# Side-chain replacements in a minibinder against a PIN family toxin

Target, a PIN family toxin-antitoxin system toxin component from a Chloroflexota bacterium (possibly one domain of the protein): MQIVLDTNVLISFLLSHGETISRILDAWAQDRFTLCLSPQILSEIRRVLEYPHLKSRIKPEEAQALLDNLSSDALLIEGTVTATGTTADPKDDIFIACALEAKADIIVSGDPHLVKIEHYGAVRIVTPAQFVEILRESQN

Starting design, a 90-residue minibinder: DREMIGVRAFGNGTFIKLYKFKDSPSYEVVFSVPDVDLFEKVKAAAEDYIKKGEEVSISGLRVDVKLSKEEAIELFNKLVKFVDEYLASQ

This is the structural model for those sequences.
Amino acid sequence: MQIVLDTNVLISFLLSHGETISRILDAWAQDRFTLCLSPQILSEIRRVLEYPHLKSRIKPEEAQALLDNLSSDALLIEGTVTATGTTADPKDDIFIACALEAKADIIVSGDPHLVKIEHYGAVRIVTPAQFVEILRESQN
Amino acid sequence: DREMIGVRAFGNGTFIKLYKFKDSPSYEVVFSVPDVDLFEKVKAAAEDYIKKGEEVSISGLRVDVKLSKEEAIELFNKLVKFVDEYLASQ
């Protein structure tokens, strides 16, 4: 099962270590799914981490550990597919583009505007809570 | 080209992994500890194995170390026990 995570899901982990997001990252460490990543998503994560408001609330060593684990353990696609103009927010286009290139099964996002699409072709778009439920059901 | 054959995730971003390689007799231990103080303790507990490593990568709060099968399994079990005991004492 191949998954794309919205940048905001990863940032929320660094801010709060919330139970839902922590379960998703633990499942990733346990190889229960493949996390797909593109150069564009990685650049977005690095850019958002430099925001002064977030920088003051996130321990630099935790942010660096996340980036190192993404670089080492995620499935890095080349980033040659574009999806410019497929959503109202250009930031969301990068997740669609990554999912199409990787042939991902699911995009996990907390953004209501992205989640309300429900499906983009064969790609499902779900909340973190919905994804935890999918993980529980797929334990066979 | 590697297969994960052991893992412990601790629910706080800390994990320890054991890999086997398809085309090599080598194994690999990976640990990531997003807490500087605990990371230094875990790295110190792994010091003798890191020195023996066939190939070692230390980047931020992550260590990847290639070892023989016996040493990799030994280190994996040692570090899992170490972190379990540390967290139980908190």

The site was mostly helical and included target residues Phe13, Asp26, Ala29, Gln30 and the Glu61 to Asp73 stretch, together with Asp31 in a loop. The binder met it mainly with strands and loops. All structures and outcomes here were computed, and binding was never measured.

## M4L

Binder Met4, in the first strand, lay against target Gln30 and Asp31. With leucine in its place, the candidate ranked worse than the starting design. Leu4 kept Asp31 but lost Gln30, suggesting that a shorter, branched chain could not span both. Methionine was retained.

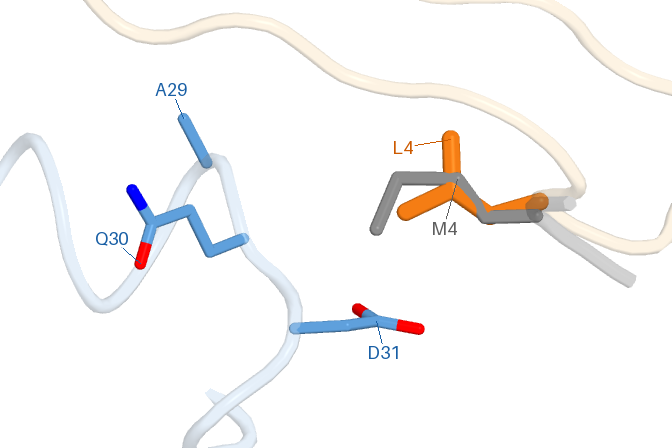
M4L near target Ala29, Gln30 and Asp31, with the old side chain in gray, the new one in orange and target residues in blue. Only one of the repeated predictions is pictured each time, with dashes for its possible hydrogen bonds; the discussion ignores those that don't recur across predictions.

## F15L

Phe15, in the binder's second strand, rested on target Ala29 and Asn69. Leucine here ranked far worse, and phenylalanine stayed. The complex could not be modelled with confidence, so no new contacts could be assigned. The broad aromatic ring may have supplied packing that a smaller aliphatic group could not.

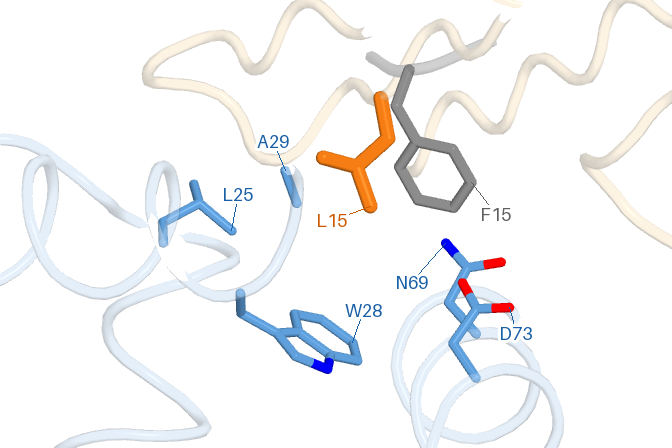
F15L with target Leu25, Trp28, Ala29, Asn69 and Asp73.

## P34F

Binder Pro34, in a loop, only grazed target Glu62. Predicted affinity was much higher with phenylalanine, and this candidate became the best design so far. The ring packed against target Phe13, Glu62, Ala65 and Leu66. It probably covered a largely hydrophobic patch that the compact proline had left unused.

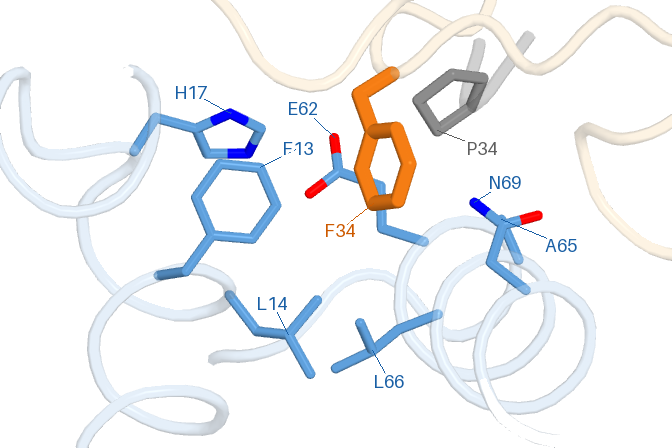
P34F with target Phe13, Leu14, His17, Glu62, Ala65, Leu66 and Asn69.

## K43F

Lys43, in the binder's first helix, had no persistent contact with the target. Exchanging it for phenylalanine left the ranking about level with the best design so far, and the replacement was not kept. Phe43 also lacked a steady partner, so the added hydrophobic surface apparently had nothing on the target to cover.

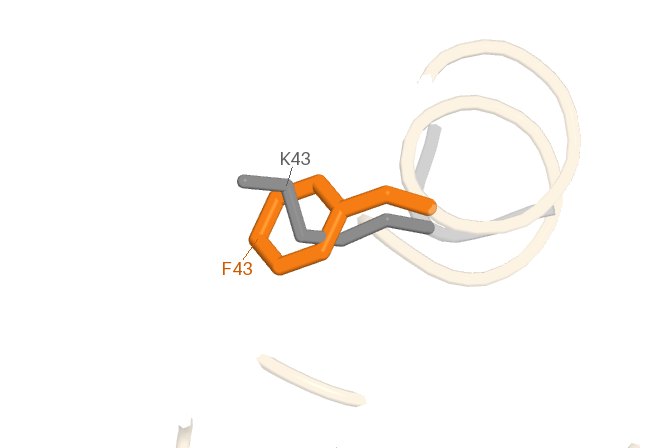
K43F, with no target residue close enough to be drawn.

## F34H

Binder Phe34 sat against target Phe13, Glu62, Ala65 and Leu66. A histidine replacement was predicted to destabilize the complex and was dropped. His34 still met Phe13 and Glu62 but no longer packed on Ala65 or Leu66. Its smaller, more polar ring seemed a poorer match for this nonpolar surface.

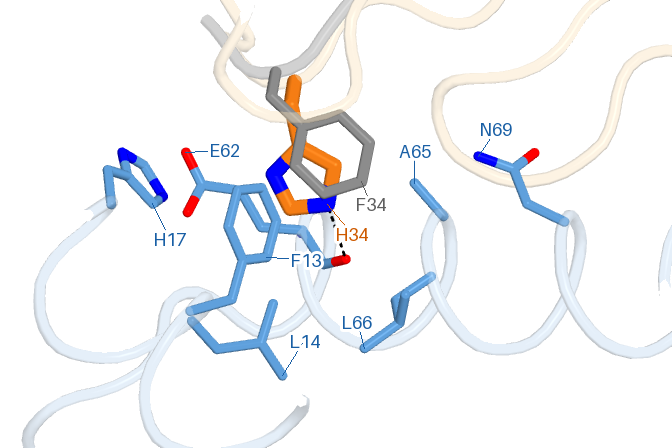
F34H with target Phe13, Leu14, His17, Glu62, Ala65, Leu66 and Asn69.

## A9V

Ala9, in the binder's first strand, touched target Asp26 and Gln30. The valine candidate ranked better and, carrying Phe34 as well, became the best design so far. Val9 had the same partners. Its extra methyl groups may have filled the space more snugly, and β-branched residues generally suit strands.

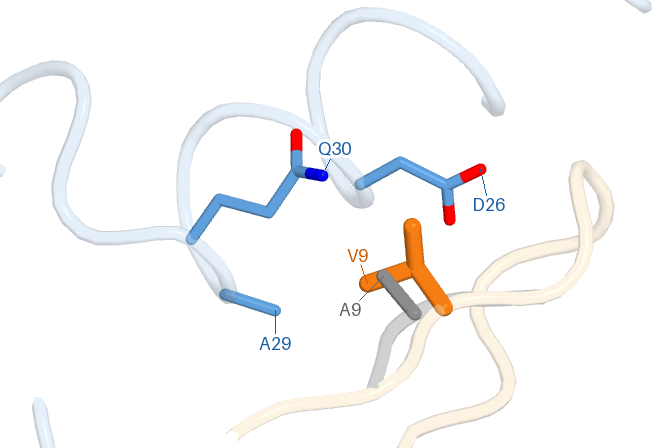
A9V with target Asp26, Ala29 and Gln30.

## K66R

Binder Lys66, in the fifth strand, made no lasting target contact. Predicted affinity was essentially unchanged with arginine, so lysine remained. Arg66 likewise stayed clear of the target, as might be expected of a charge-preserving exchange away from the interface.

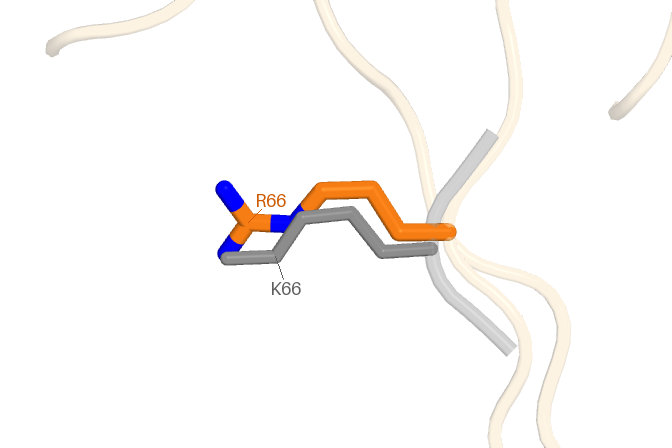
K66R, with no target residue close enough to be drawn.

## G60T

Gly60, in a binder loop, brushed target Glu61, Gln64 and Asp68. Threonine made little difference to the ranking and was not carried forward. It packed on Glu61, Gln64 and Ala65 and hydrogen-bonded to Asp68 through both backbone and side chain. However, binder Ser59 traded its hydrogen bond to Asp68 for packing, binder Arg62 lost its packing there, and binder Gly13 lost its backbone hydrogen bond to target Asp26. The gains and losses may have cancelled.

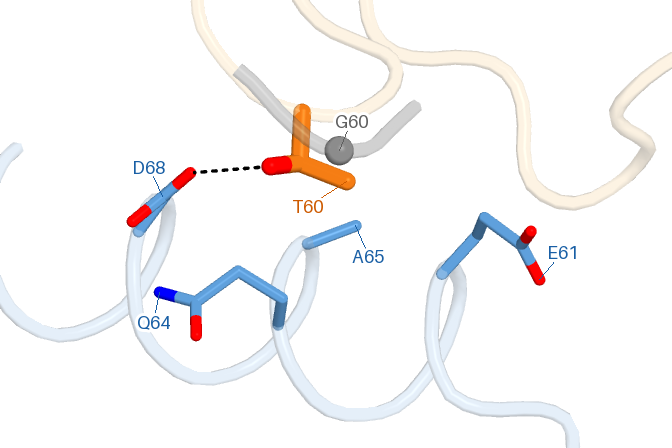
G60T with target Glu61, Gln64, Ala65 and Asp68.

## R62M

Binder Arg62, in the fifth strand, packed on target Asp68, hydrogen-bonded to Asn69 and formed a salt bridge with Asp73. Methionine was predicted to destabilize the complex greatly, and arginine was kept. Met62 preserved only the Asp68 packing, and the backbone bond from binder Gly13 to target Asp26 also disappeared. A neutral chain of similar length apparently could not stand in for the guanidinium group on this acidic surface.

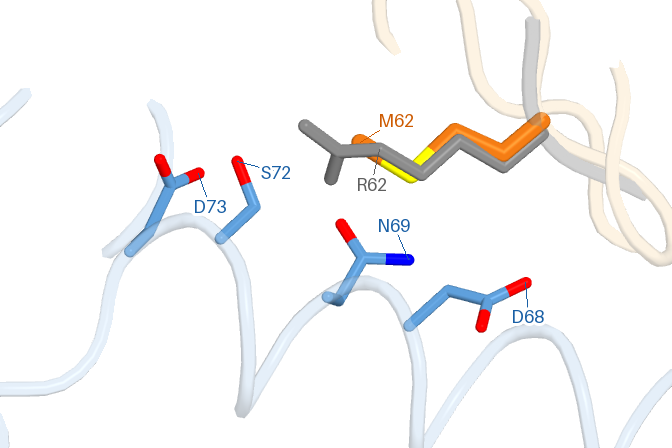
R62M with target Asp68, Asn69, Ser72 and Asp73.

## V36K

Val36, in the binder's first helix, leaned on target Glu61. The lysine candidate ranked about the same as the best design so far and was set aside. Lys36 packed on Glu61 without forming a salt bridge, so placing an opposite charge nearby seemed insufficient to add anything.

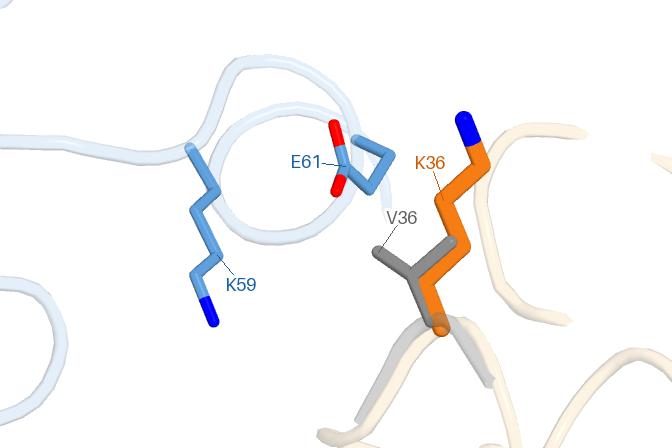
V36K with target Lys59 and Glu61.

## D35N

Binder Asp35, in a loop, was at the edge of contact with target Glu62. Asparagine had no appreciable effect on predicted affinity and was not adopted. Its contact was just as marginal. Removing a negative charge near a glutamate can relieve repulsion, but these residues probably interacted too weakly for that to matter.

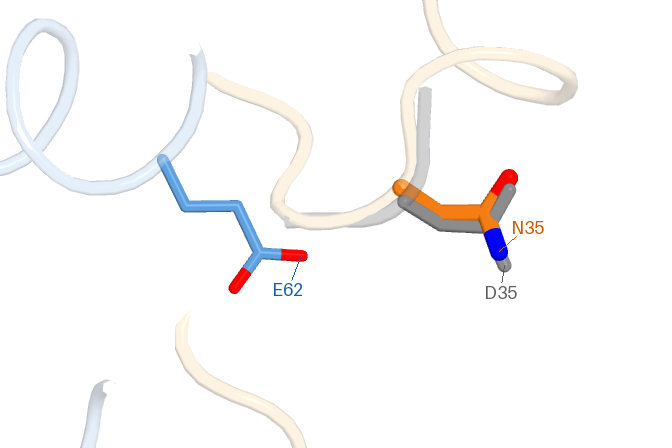
D35N with target Glu62.

## R62K

Binder Arg62, which engaged target Asp68, Asn69 and Asp73, was changed to lysine. Predicted affinity was lower, and arginine again stayed. Lys62 packed on Asn69 and hydrogen-bonded to Asn69 and Ser72, but lost the Asp68 packing and the Asp73 salt bridge. Both methionine and lysine lacked that bridge, which suggested that arginine's reach and geometry mattered. The polar contacts of lysine may explain its smaller penalty.

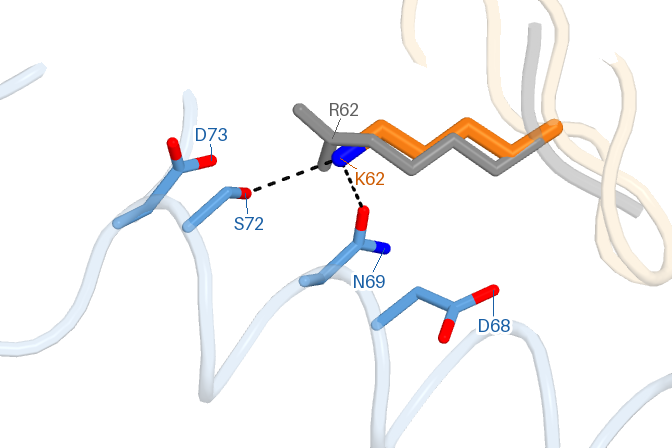
R62K with target Asp68, Asn69, Ser72 and Asp73.

## F34L

Leucine was substituted for binder Phe34, whose ring covered target Phe13, Glu62, Ala65 and Leu66. This candidate ranked worse and was discarded. Leu34 packed only on Phe13. Taken with proline and histidine, this implied that neither nonpolar character nor a ring was enough alone, and that the patch favored a large, hydrophobic aromatic group.

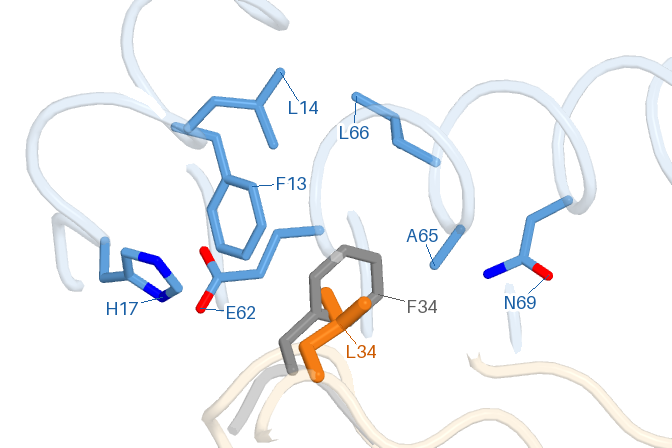
F34L with target Phe13, Leu14, His17, Glu62, Ala65, Leu66 and Asn69.

## T14R

Thr14, in a binder loop, made only glancing contact with target Asp26. With arginine the ranking hardly moved, and threonine was retained. Arg14 remained peripheral and formed no salt bridge, which probably left its charge of little use. Binder Gly11 lost its backbone hydrogen bond to Asp26, without an evident net cost.

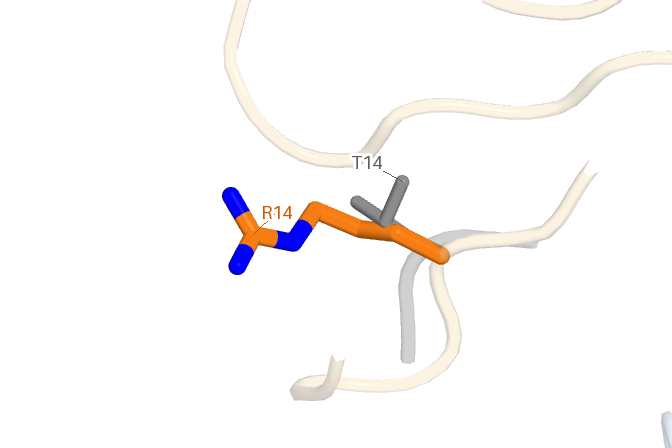
T14R, with no target residue close enough to be drawn.

## M4K

Binder Met4, spanning target Gln30 and Asp31, was changed to lysine. The replacement was predicted to destabilize the complex and was not kept. Lys4 packed on Asp31, formed a salt bridge with it and hydrogen-bonded to the backbone of target Ala29. Like leucine, however, it lost Gln30, and binder Arg62 also stopped packing on target Asp68. The new polar bonds, which must compete with water, may not have repaid the lost packing.

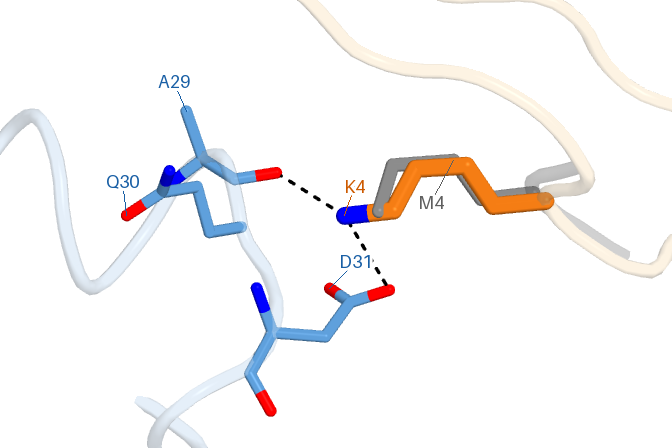
M4K with target Ala29, Gln30 and Asp31.

## V9Y

Binder Val9 was seated against target Asp26 and Gln30. Predicted affinity was far lower with tyrosine, so valine stayed. Tyr9 touched the same residues, while binder Gly11 lost its backbone hydrogen bond to Asp26. That bond had also been lost in T14R with little effect, so the contacts did not fully explain the drop. The ring may have been too bulky for a space that suited valine better than alanine.

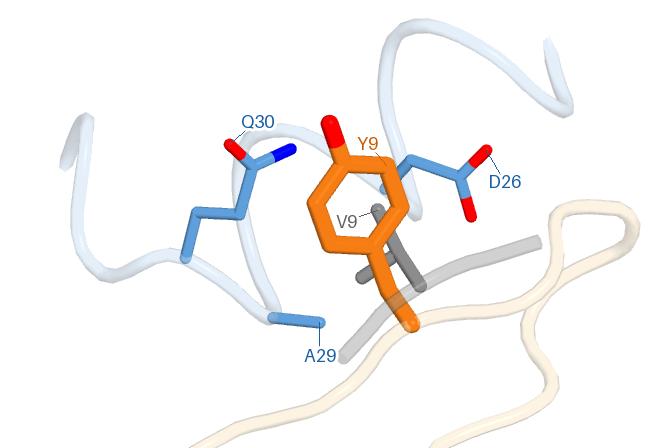
V9Y with target Asp26, Ala29 and Gln30.

## The design with P34F and A9V

The best design overall carried P34F and A9V. It ranked far better than the starting design, and its interface was predicted with confidence.

Final sequence: DREMIGVRVFGNGTFIKLYKFKDSPSYEVVFSVFDVDLFEKVKAAAEDYIKKGEEVSISGLRVDVKLSKEEAIELFNKLVKFVDEYLASQ

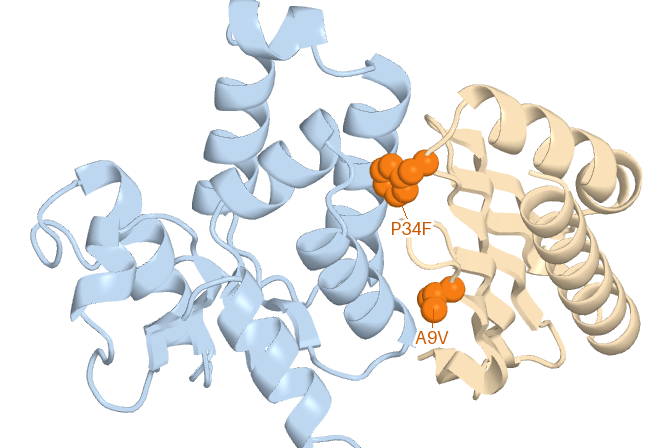
The whole final complex, with the target in pale blue, the binder in pale orange and the side chains that differ from the start as orange spheres.

## What the predictions favored for this target

The predictions favored a large, hydrophobic aromatic residue at binder position 34, covering target Phe13, Glu62, Ala65 and Leu66. Phenylalanine outranked proline, histidine and leucine there. They also favored phenylalanine over leucine at position 15, against target Ala29 and Asn69, and arginine at position 62, where it reached target Asp68, Asn69 and Asp73.

In the first strand, fit appeared to matter most. Position 9 suited a compact, branched valine against target Asp26 and Gln30, and position 4 suited a long, flexible methionine spanning target Gln30 and Asp31.

Other modelled contacts were not tested by replacement. These included salt bridges from binder Arg2 and Lys17 to target Asp73, hydrogen bonds from binder Ser32 and Ser59 to target Asn69 and Asp68 respectively, and backbone bonds from binder Gly11 and Gly13 to target Asp26. Binder Val7 and Leu61 added packing.

The predictions argued against shrinking either phenylalanine, giving up the salt bridge at position 62, placing a bulky ring at position 9, or trading the packing of Met4 for a charge pair. The replacements tried at binder positions 14, 35, 36, 43, 60 and 66 brought no predicted benefit, even when they added contacts.